User: The target is a fibronectin type-III domain-containing protein, with this sequence: MPAPDLEIVAGTTFGFEVTWEDGSGTQTPIDISGCAVRFQVRTGTDKLLVDCSTENGCIEVTDPATGIIAVQVKPEQTRGHYPSQWEGADYELRVYFPSGDVYSILRGRAKLLRGAIHD

The starting nanobody, numbered sequentially along its chain, is: QVQLVESGGGSVQAGGSLRLSCAASGSTYSPYNMGWYRQAPGKQRELVAAIFDNGSADYADFVKGRFTISRDNAKNTVYLQMNSLKPEDTAVYYCKAIYIEVGSSIHLYNYWGQGTQVTVSS

Modelled complex:
Amino acid sequence: MPAPDLEIVAGTTFGFEVTWEDGSGTQTPIDISGCAVRFQVRTGTDKLLVDCSTENGCIEVTDPATGIIAVQVKPEQTRGHYPSQWEGADYELRVYFPSGDVYSILRGRAKLLRGAIHD
Amino acid sequence: QVQLVESGGGSVQAGGSLRLSCAASGSTYSPYNMGWYRQAPGKQRELVAAIFDNGSADYADFVKGRFTISRDNAKNTVYLQMNSLKPEDTAVYYCKAIYIEVGSSIHLYNYWGQGTQVTVSS
């Protein structure tokens, strides 16, 4: 299946979970103990729009042995943004292993929506 | 069950070329990402190249300019054209496929091939 589009309403909490597993017969989670995780959204011109990581508290690995990665984009990361700023925007999720290995495990399109509420 | 079958490995002199192929089967879905990793004796498995379903490709720094990854989405097959081979390219090359399922969360599943030996003699 293709990676999902992420549609983020500006100034809101936006979250999603990713599980990462070995696809063998019993499906074994990838052990991400000690890993750092980073989620970014960038425009086609490489402008950074969202920066989430395990270090800044926007990403939680709640049970590293089960491979569950919870990403929560905070309201302040998108507050004041408007859809034209996000033209051609893509997201990426990377996992950084203690070994030094870095894996780009998920990429897709990101879109910004504005809600009816203007505060 | 998803199965990955590699082919095209073998022995070659330094400066030579090889073309690796890997075909994915056993799923009603196409792979989201396919790629090649390699492992020399006593070393950790490392990325060589990977390609997404949209044709976007990543290369490890050590292989840029010498190797080209491509895929045939109709056949769920990935290819690695390896040119200007060096003795340090000697390793077992593993095909990897990533499948994605989207439900209440996003599920990523890795599958690995059995590996194909590449040996480059000086």
């Amino acid at each position: 299946m293709p990676a999902p589009d992420l549609e983020i309403v500006a100034g809101t909490t936006f979250g999603f979970e990713v599980t990462w597993e070995d696809g063998s017969g019993t499906q074994t989670p990838i052990d991400i103990s000690g890993c750092a995780v980073r989620f970014q959204v960038r425009t086609g011109t490489d402008k950074l729009l969202v920066d989430c990581s395990t270090e800044n508290g926007c990403i939680e690995v709640t049970d590293p042995a089960t491979g569950i990665i919870a990403v929560q984009v905070k309201p302040e990361q998108t507050r004041g943004h408007y859809p034209s700023q996000w033209e051609g925007a893509d997201y990426e999720l990377r996992v950084y292993f203690p070994s030094g290995d870095v894996y780009s495990i998920l990429r897709g399109r990101a879109k910004l929506l504005r809600g009816a509420i203007h505060d | 069950q998803v199965q990955l079958v590699e082919s095209g490995g073998g022995s070659v002199q330094a400066g030579g070329s090889l073309r690796l192929s890997c075909a994915a089967s056993g799923s009603t879905y196409s792979p989201y990402n396919m790629g090649w990793y390699r492992q020399a004796p006593g070393k950790q498995r490392e990325l060589v190249a990977a390609i997404f379903d949209n044709g976007s490709a990543d290369y490890a720094d050590f292989v840029k300019g010498r190797f080209t990854i491509s895929r045939d989405n109709a056949k769920n097959t990935v290819y690695l054209q390896m040119n200007s081979l060096k003795p340090e390219d000697t390793a077992v090359y593993y095909c990897k496929a990533i499948y994605i399922e989207v439900g209440s969360s996003i599920h990523l599943y890795n599958y690995w091939g059995q590996g194909t030996q590449v040996t480059v003699s000086s």

Advisor: Every structure and binding outcome here is a prediction, not a measurement.

User: The binder's Asp53, in CDR2, only grazes the target's Pro2. Is binding lost with D53E?

Advisor: No, it is predicted to be preserved. Glu53 brushes the target's Met1 and Pro2, probably too lightly for the extra length to matter. The starting design remains the current lead.

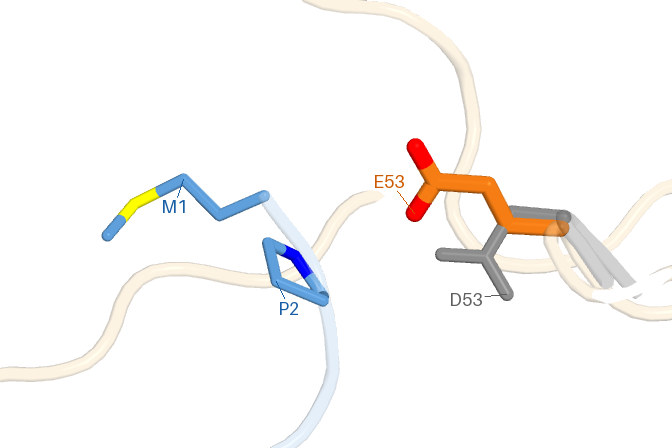
D53E beside target Met1 and Pro2, with the old side chain gray, the new one orange and target residues blue. Only one of the repeated predictions is pictured each time, with dashes for its possible hydrogen bonds; a bond that most other predictions lack is treated as absent in the text.

User: Asn110 in CDR3 rests against and hydrogen-bonds to target Trp20, while its backbone pairs with Glu21 and Gly23. Is N110D bad news for binding?

Advisor: No, the prediction is good news. Asp110 makes the same contacts, so they don't explain why a carboxylate does better than an amide. This variant becomes the current lead.

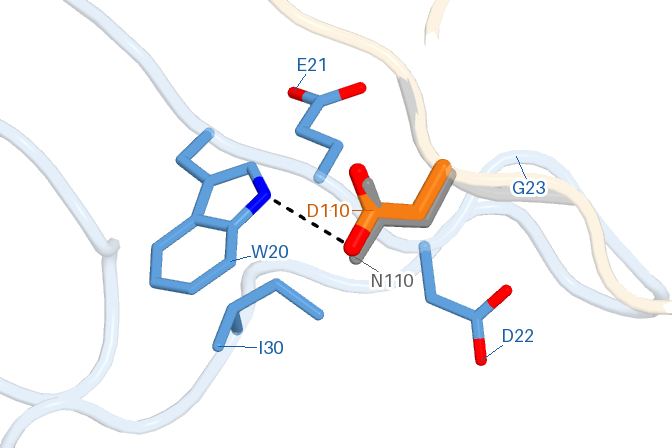
N110D with target Trp20, Glu21 and Gly23.

User: Asp58 in CDR2 forms a salt bridge with target Arg107. Is the D58E variant worse at binding than the current lead?

Advisor: No, they are predicted to be comparable. Glu58 keeps the bridge but comes near the target's Glu92, so repulsion may offset any benefit of its reach. Asp58 stays.

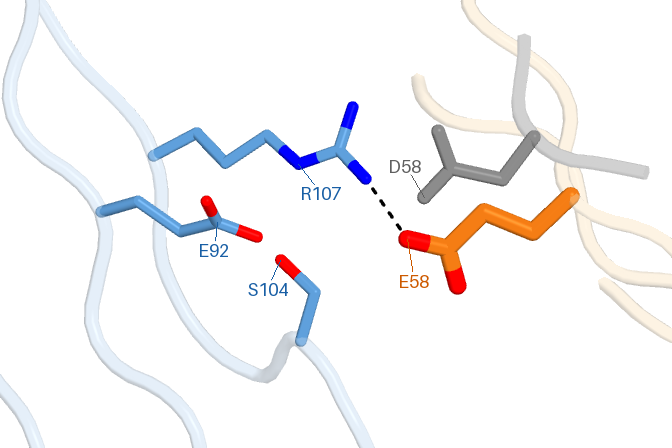
D58E with target Glu92 and Arg107.

User: Phe52 in CDR2 lies against target Arg107, and in CDR3, His107 and Asp110 hydrogen-bond to target Thr19 and Trp20 respectively. Does F52K+H107Q+D110N retain, exceed or fall short of the current lead's binding?

Advisor: It falls far short in the predictions. Lys52 puts a positive charge beside Arg107, Gln107 loses the bond to Thr19, and Asn110 reverses the earlier gain despite keeping its contacts. All three may contribute.

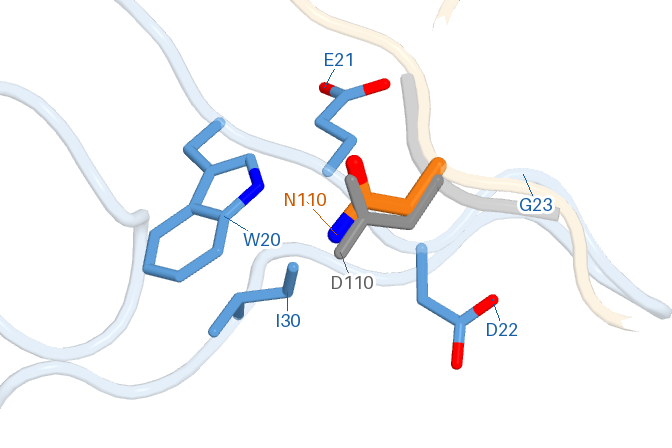
D110N with target Trp20, Glu21, Gly23 and Ile30.

User: Tyr109 in CDR3 leans on target Glu21. Is binding lost with Y109M?

Advisor: No, modelled binding holds. Met109 only skims the target's Glu21 and Gln27, while contacts elsewhere come and go. The ring seems dispensable, but with no gain, the current lead keeps Tyr109.

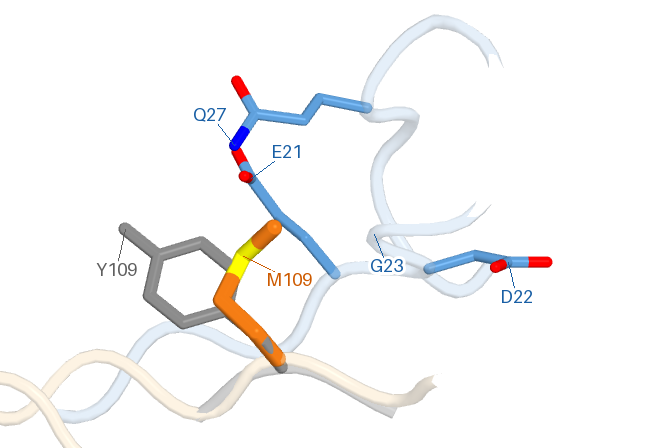
Y109M with target Glu21 and Gln27.

User: F52E+D110Y replaces the binder's ring on target Arg107 and its aspartate on target Trp20. Is that bad news for binding?

Advisor: Yes, predicted binding is weaker. Glu52 gains a salt bridge to Arg107 and Tyr110 keeps the aspartate's contacts, but the binder's Ser56 loses its hydrogen bond to Arg107, and framework Tyr37 leaves target Tyr103. Those losses may outweigh the bridge, though neither substitution can be blamed alone.

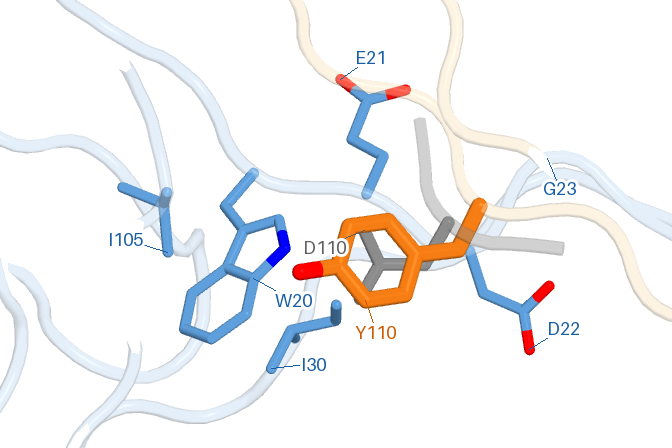
D110Y with target Trp20, Ile30 and Ile105.

User: Ser30 in CDR1 and Asp53 in CDR2 both graze target Met1, while the binder's Asp110 holds Trp20. Is S30V+D53N+D110L worse at binding than the current lead?

Advisor: Yes, it is computed to be worse. Val30 stays peripheral, and Asn53 hydrogen-bonds to the backbone of Met1. Leu110 keeps the backbone pairing and touches target Ile30, but gives up Trp20. Its side chain cannot hydrogen-bond, which plausibly accounts for part of the decline.

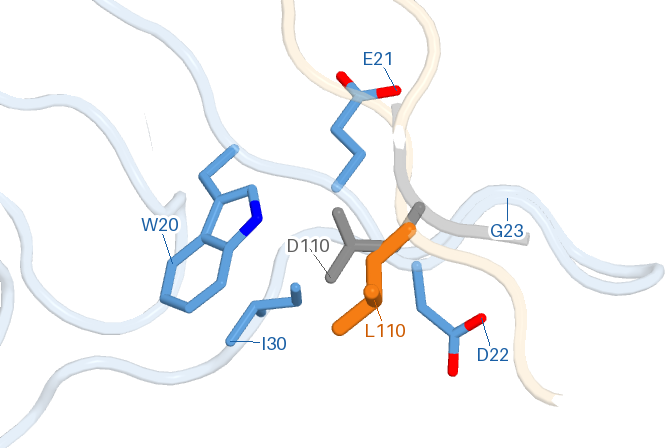
D110L with target Trp20 and Ile30.

User: In CDR3, Ser105 touches target Glu17, and Leu108 nestles among target Val18, Trp20 and Ile105. Does S105D+L108K retain, exceed or fall short of the current lead's binding?

Advisor: It is predicted to fall far short. Asp105 faces the like-charged Glu17, while Lys108 keeps its backbone bonds but loses Val18. Repulsion at one site and a charge in greasy surroundings at the other probably both hurt.

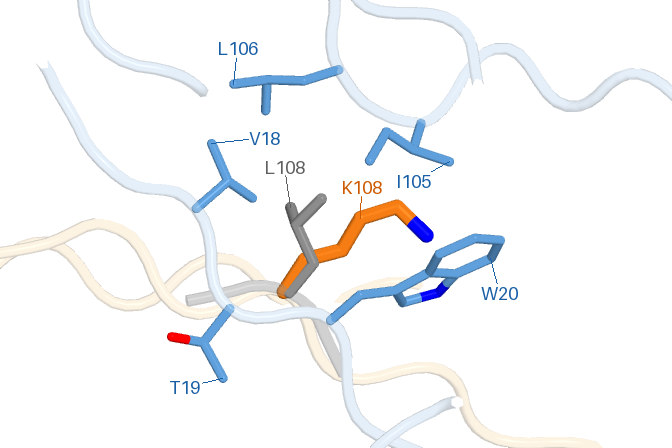
L108K with target Val18, Trp20 and Ile105.

User: The binder's Phe52 sits on target Arg107. In CDR3, Ile100 contacts target Met1 and Ala3, and Glu101 just reaches Met1. Is binding lost with F52Y+I100F+E101Y?

Advisor: Yes, predicted binding declines sharply. Tyr52 adds hydrogen bonds to Arg107 and the backbone of target Ser104, Phe100 spreads across Met1 to Pro4, and Tyr101 finds no lasting partner. The binder's Val102, Ile106 and Tyr111 each lose a contact, so the added bulk may unsettle CDR3, but the contacts hardly explain so large a drop.

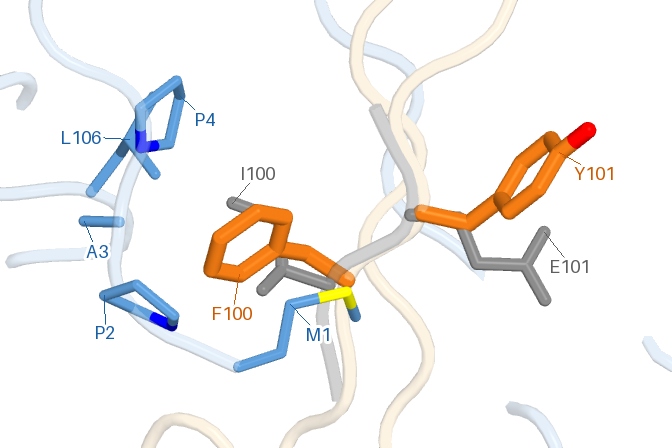
I100F+E101Y with target Met1, Pro2, Ala3 and Pro4.

User: Tyr29 in CDR1 rests on target Met1, and Ser105 in CDR3 on target Glu17. Is Y29D+S105R bad news for binding?

Advisor: No, predicted binding improves. Asp29 stays against Met1 and hydrogen-bonds to its backbone. Arg105 forms a salt bridge with Glu17 and reaches target Ile68. Complementary charge is a likely contributor, consistent with the poor showing of the Asp105 variant, though neither substitution is isolated. Both enter the current lead.

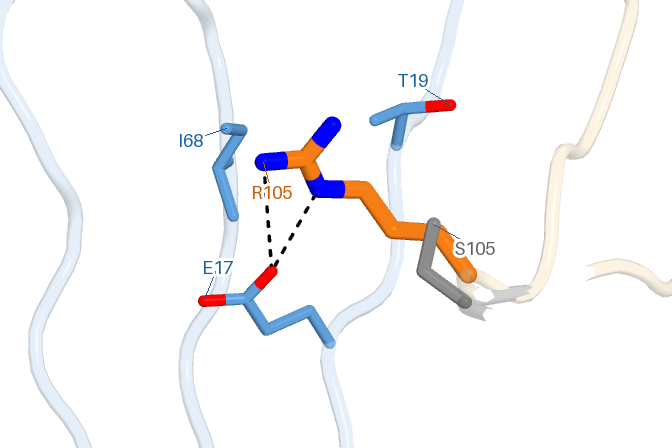
S105R with target Glu17, Thr19 and Ile68.

User: In CDR1, Thr28 has no stable contact, while Tyr32 lies on target Ala3 and Leu106 and hydrogen-bonds to the backbone of Arg107. The binder's Phe52 now touches target Ser104 and Arg107. Is T28S+Y32F+F52W worse at binding than the current lead?

Advisor: No, it is predicted to be better. Ser28 remains out of contact, and Phe32 keeps the packing without the hydrogen bond. Trp52 spans the target strand from Ser104 to Arg107, and its broader ring may supply the gain, although the three changes come together. This becomes the current lead.

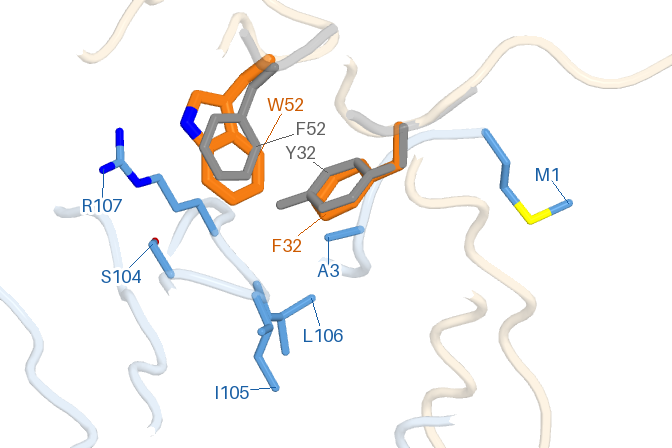
Y32F+F52W with target Ala3 and Ser104 through Arg107.

User: The binder's Glu101 grazes target Met1, and its Leu108 now contacts target Val18, Trp20, Ile105 and Leu106. Does E101F+L108V match, exceed or fall short of the current lead?

Advisor: Its computed binding falls short. Phe101 still scarcely meets Met1, and Val108 loses Val18 and Leu106. Valine is probably too short to fill this hydrophobic site, though Phe101 may share the blame.

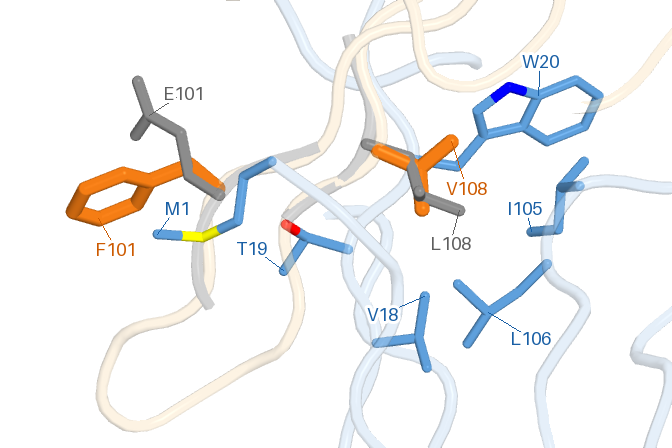
E101F+L108V with target Met1, Val18, Trp20 and Leu106.

User: Tyr111 in CDR3 covers Gly23 and Ser24 in a target loop. Is binding lost with Y111L?

Advisor: Yes, it is expected to decline. Leu111 keeps Ser24 but loses Gly23. Glycine leaves its backbone exposed, and a flat ring likely covers that surface better than a branched chain.

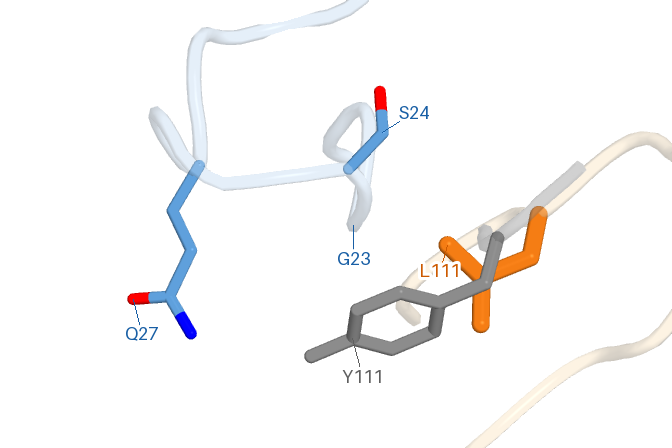
Y111L with target Gly23 and Ser24.

User: Is Y111R, replacing that same ring over Gly23 and Ser24, bad news for binding?

Advisor: Yes, the prediction is very bad news. Arg111 touches both residues and even hydrogen-bonds to the backbone of Gly23, while the binder's Asp110 loses contact with target Ile30. The contacts don't account for the size of the loss, but both replacements suggest a preference for an uncharged aromatic ring.

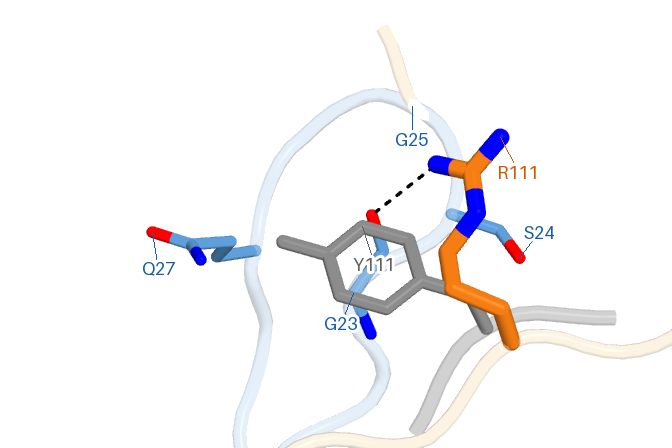
Y111R with target Gly23, Ser24 and Gln27.

User: The binder's Trp52 covers target Ser104 to Arg107, its Ile98 brushes Ser104 and Ile105 on that strand, and its Arg105 pairs with target Glu17. Is W52K+I98N+R105I worse at binding than the current lead?

Advisor: Yes, it is modelled as far worse. Lys52 trades broad packing for a like charge near Arg107, Asn98 makes no consistent contact, and the new isoleucine touches target Glu17 and Val18 without a salt bridge. Lost packing and poorer charge matching probably add up.

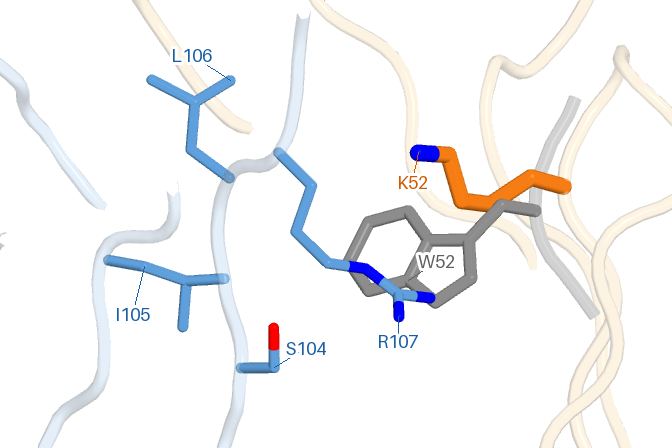
W52K with target Ser104 through Arg107.

User: The binder's Leu108 fills the site by target Val18 and Trp20, its backbone bonded to Thr19 and Glu21. Does L108F retain, exceed or fall short of the current lead's binding?

Advisor: Predicted binding falls far short. The pose shifts: Phe108 now pairs with the backbone of target Glu17 and Thr19, leaving Trp20 and Ile105 for Pro4, Leu6 and Phe16. The ring appears too bulky for the original site, pushing the strand pairing out of register.

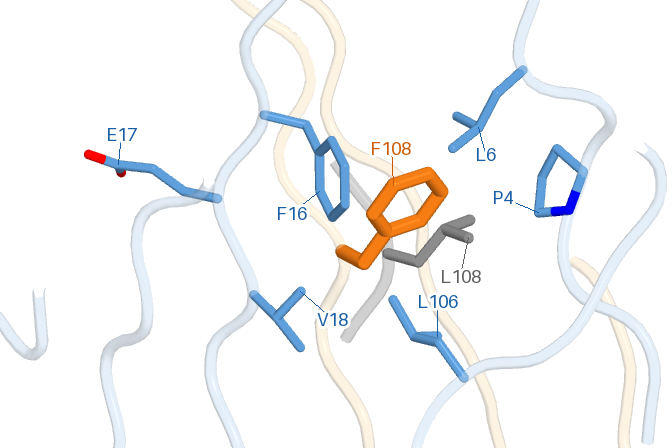
L108F, with the old binder laid onto the new pose, beside target Pro4, Leu6, Phe16 and Val18.

User: In CDR3, Arg105 bridges to target Glu17, Ile106 sits against target Pro4 and Leu106, and Tyr109 lies on target Glu21 and Gly23. Is binding lost with R105L+I106A+Y109E?

Advisor: Yes, it drops steeply in the predictions. Leu105 touches Glu17 and Thr19 with no salt bridge, Ala106 keeps only its backbone bonds, and Glu109 approaches the like-charged Glu21. Each is a plausible cost, and none is carried forward.

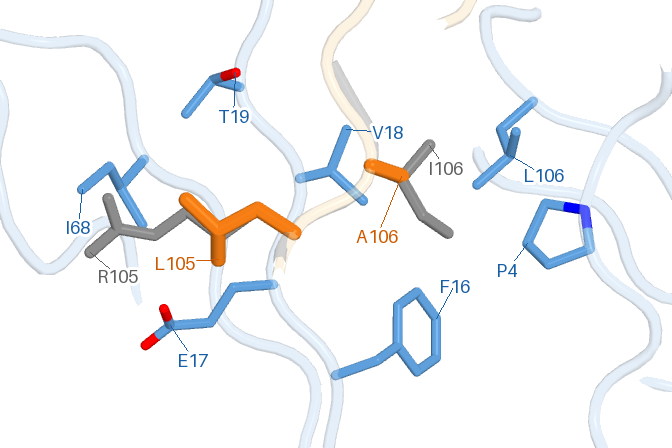
R105L+I106A with target Pro4, Glu17, Thr19 and Leu106.

User: Which design is best overall?

Advisor: The current lead, carrying T28S+Y29D+Y32F+F52W+S105R+N110D, is predicted to bind far better than the start, with a confidently modelled interface. Its sequence is: QVQLVESGGGSVQAGGSLRLSCAASGSSDSPFNMGWYRQAPGKQRELVAAIWDNGSADYADFVKGRFTISRDNAKNTVYLQMNSLKPEDTAVYYCKAIYIEVGSRIHLYDYWGQGTQVTVSS

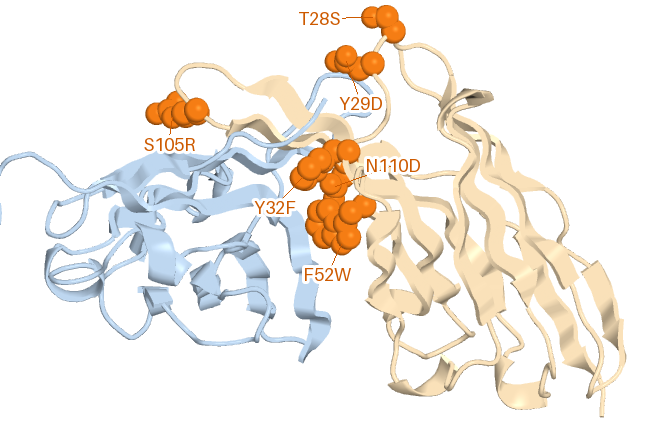
The final complex, with the target pale blue, the binder pale orange and side chains that differ from the start as orange spheres.

User: What does this target want from a binder?

Advisor: The predictions favor a CDR3 that pairs backbone to backbone with the target from Glu17 to Gly23. Along it, single substitutions support leucine at binder position 108 for the hydrophobic site, aspartate at 110 beside target Trp20, and tyrosine at 111 over Gly23 and Ser24.

Combined substitutions suggest, less firmly, a positive charge at binder position 105 facing Glu17, a substantial hydrophobic side chain at 106, and tryptophan at 52 across the target's Ser104 to Arg107. Either acid serves at binder position 58, and 53 and 109 tolerate some change.

The predictions argue against acids near target Glu17 or Glu21, lysine near target Arg107, and a smaller, bulkier or charged replacement for the binder's Leu108. An added hydrogen bond or salt bridge does not by itself ensure stronger predicted binding.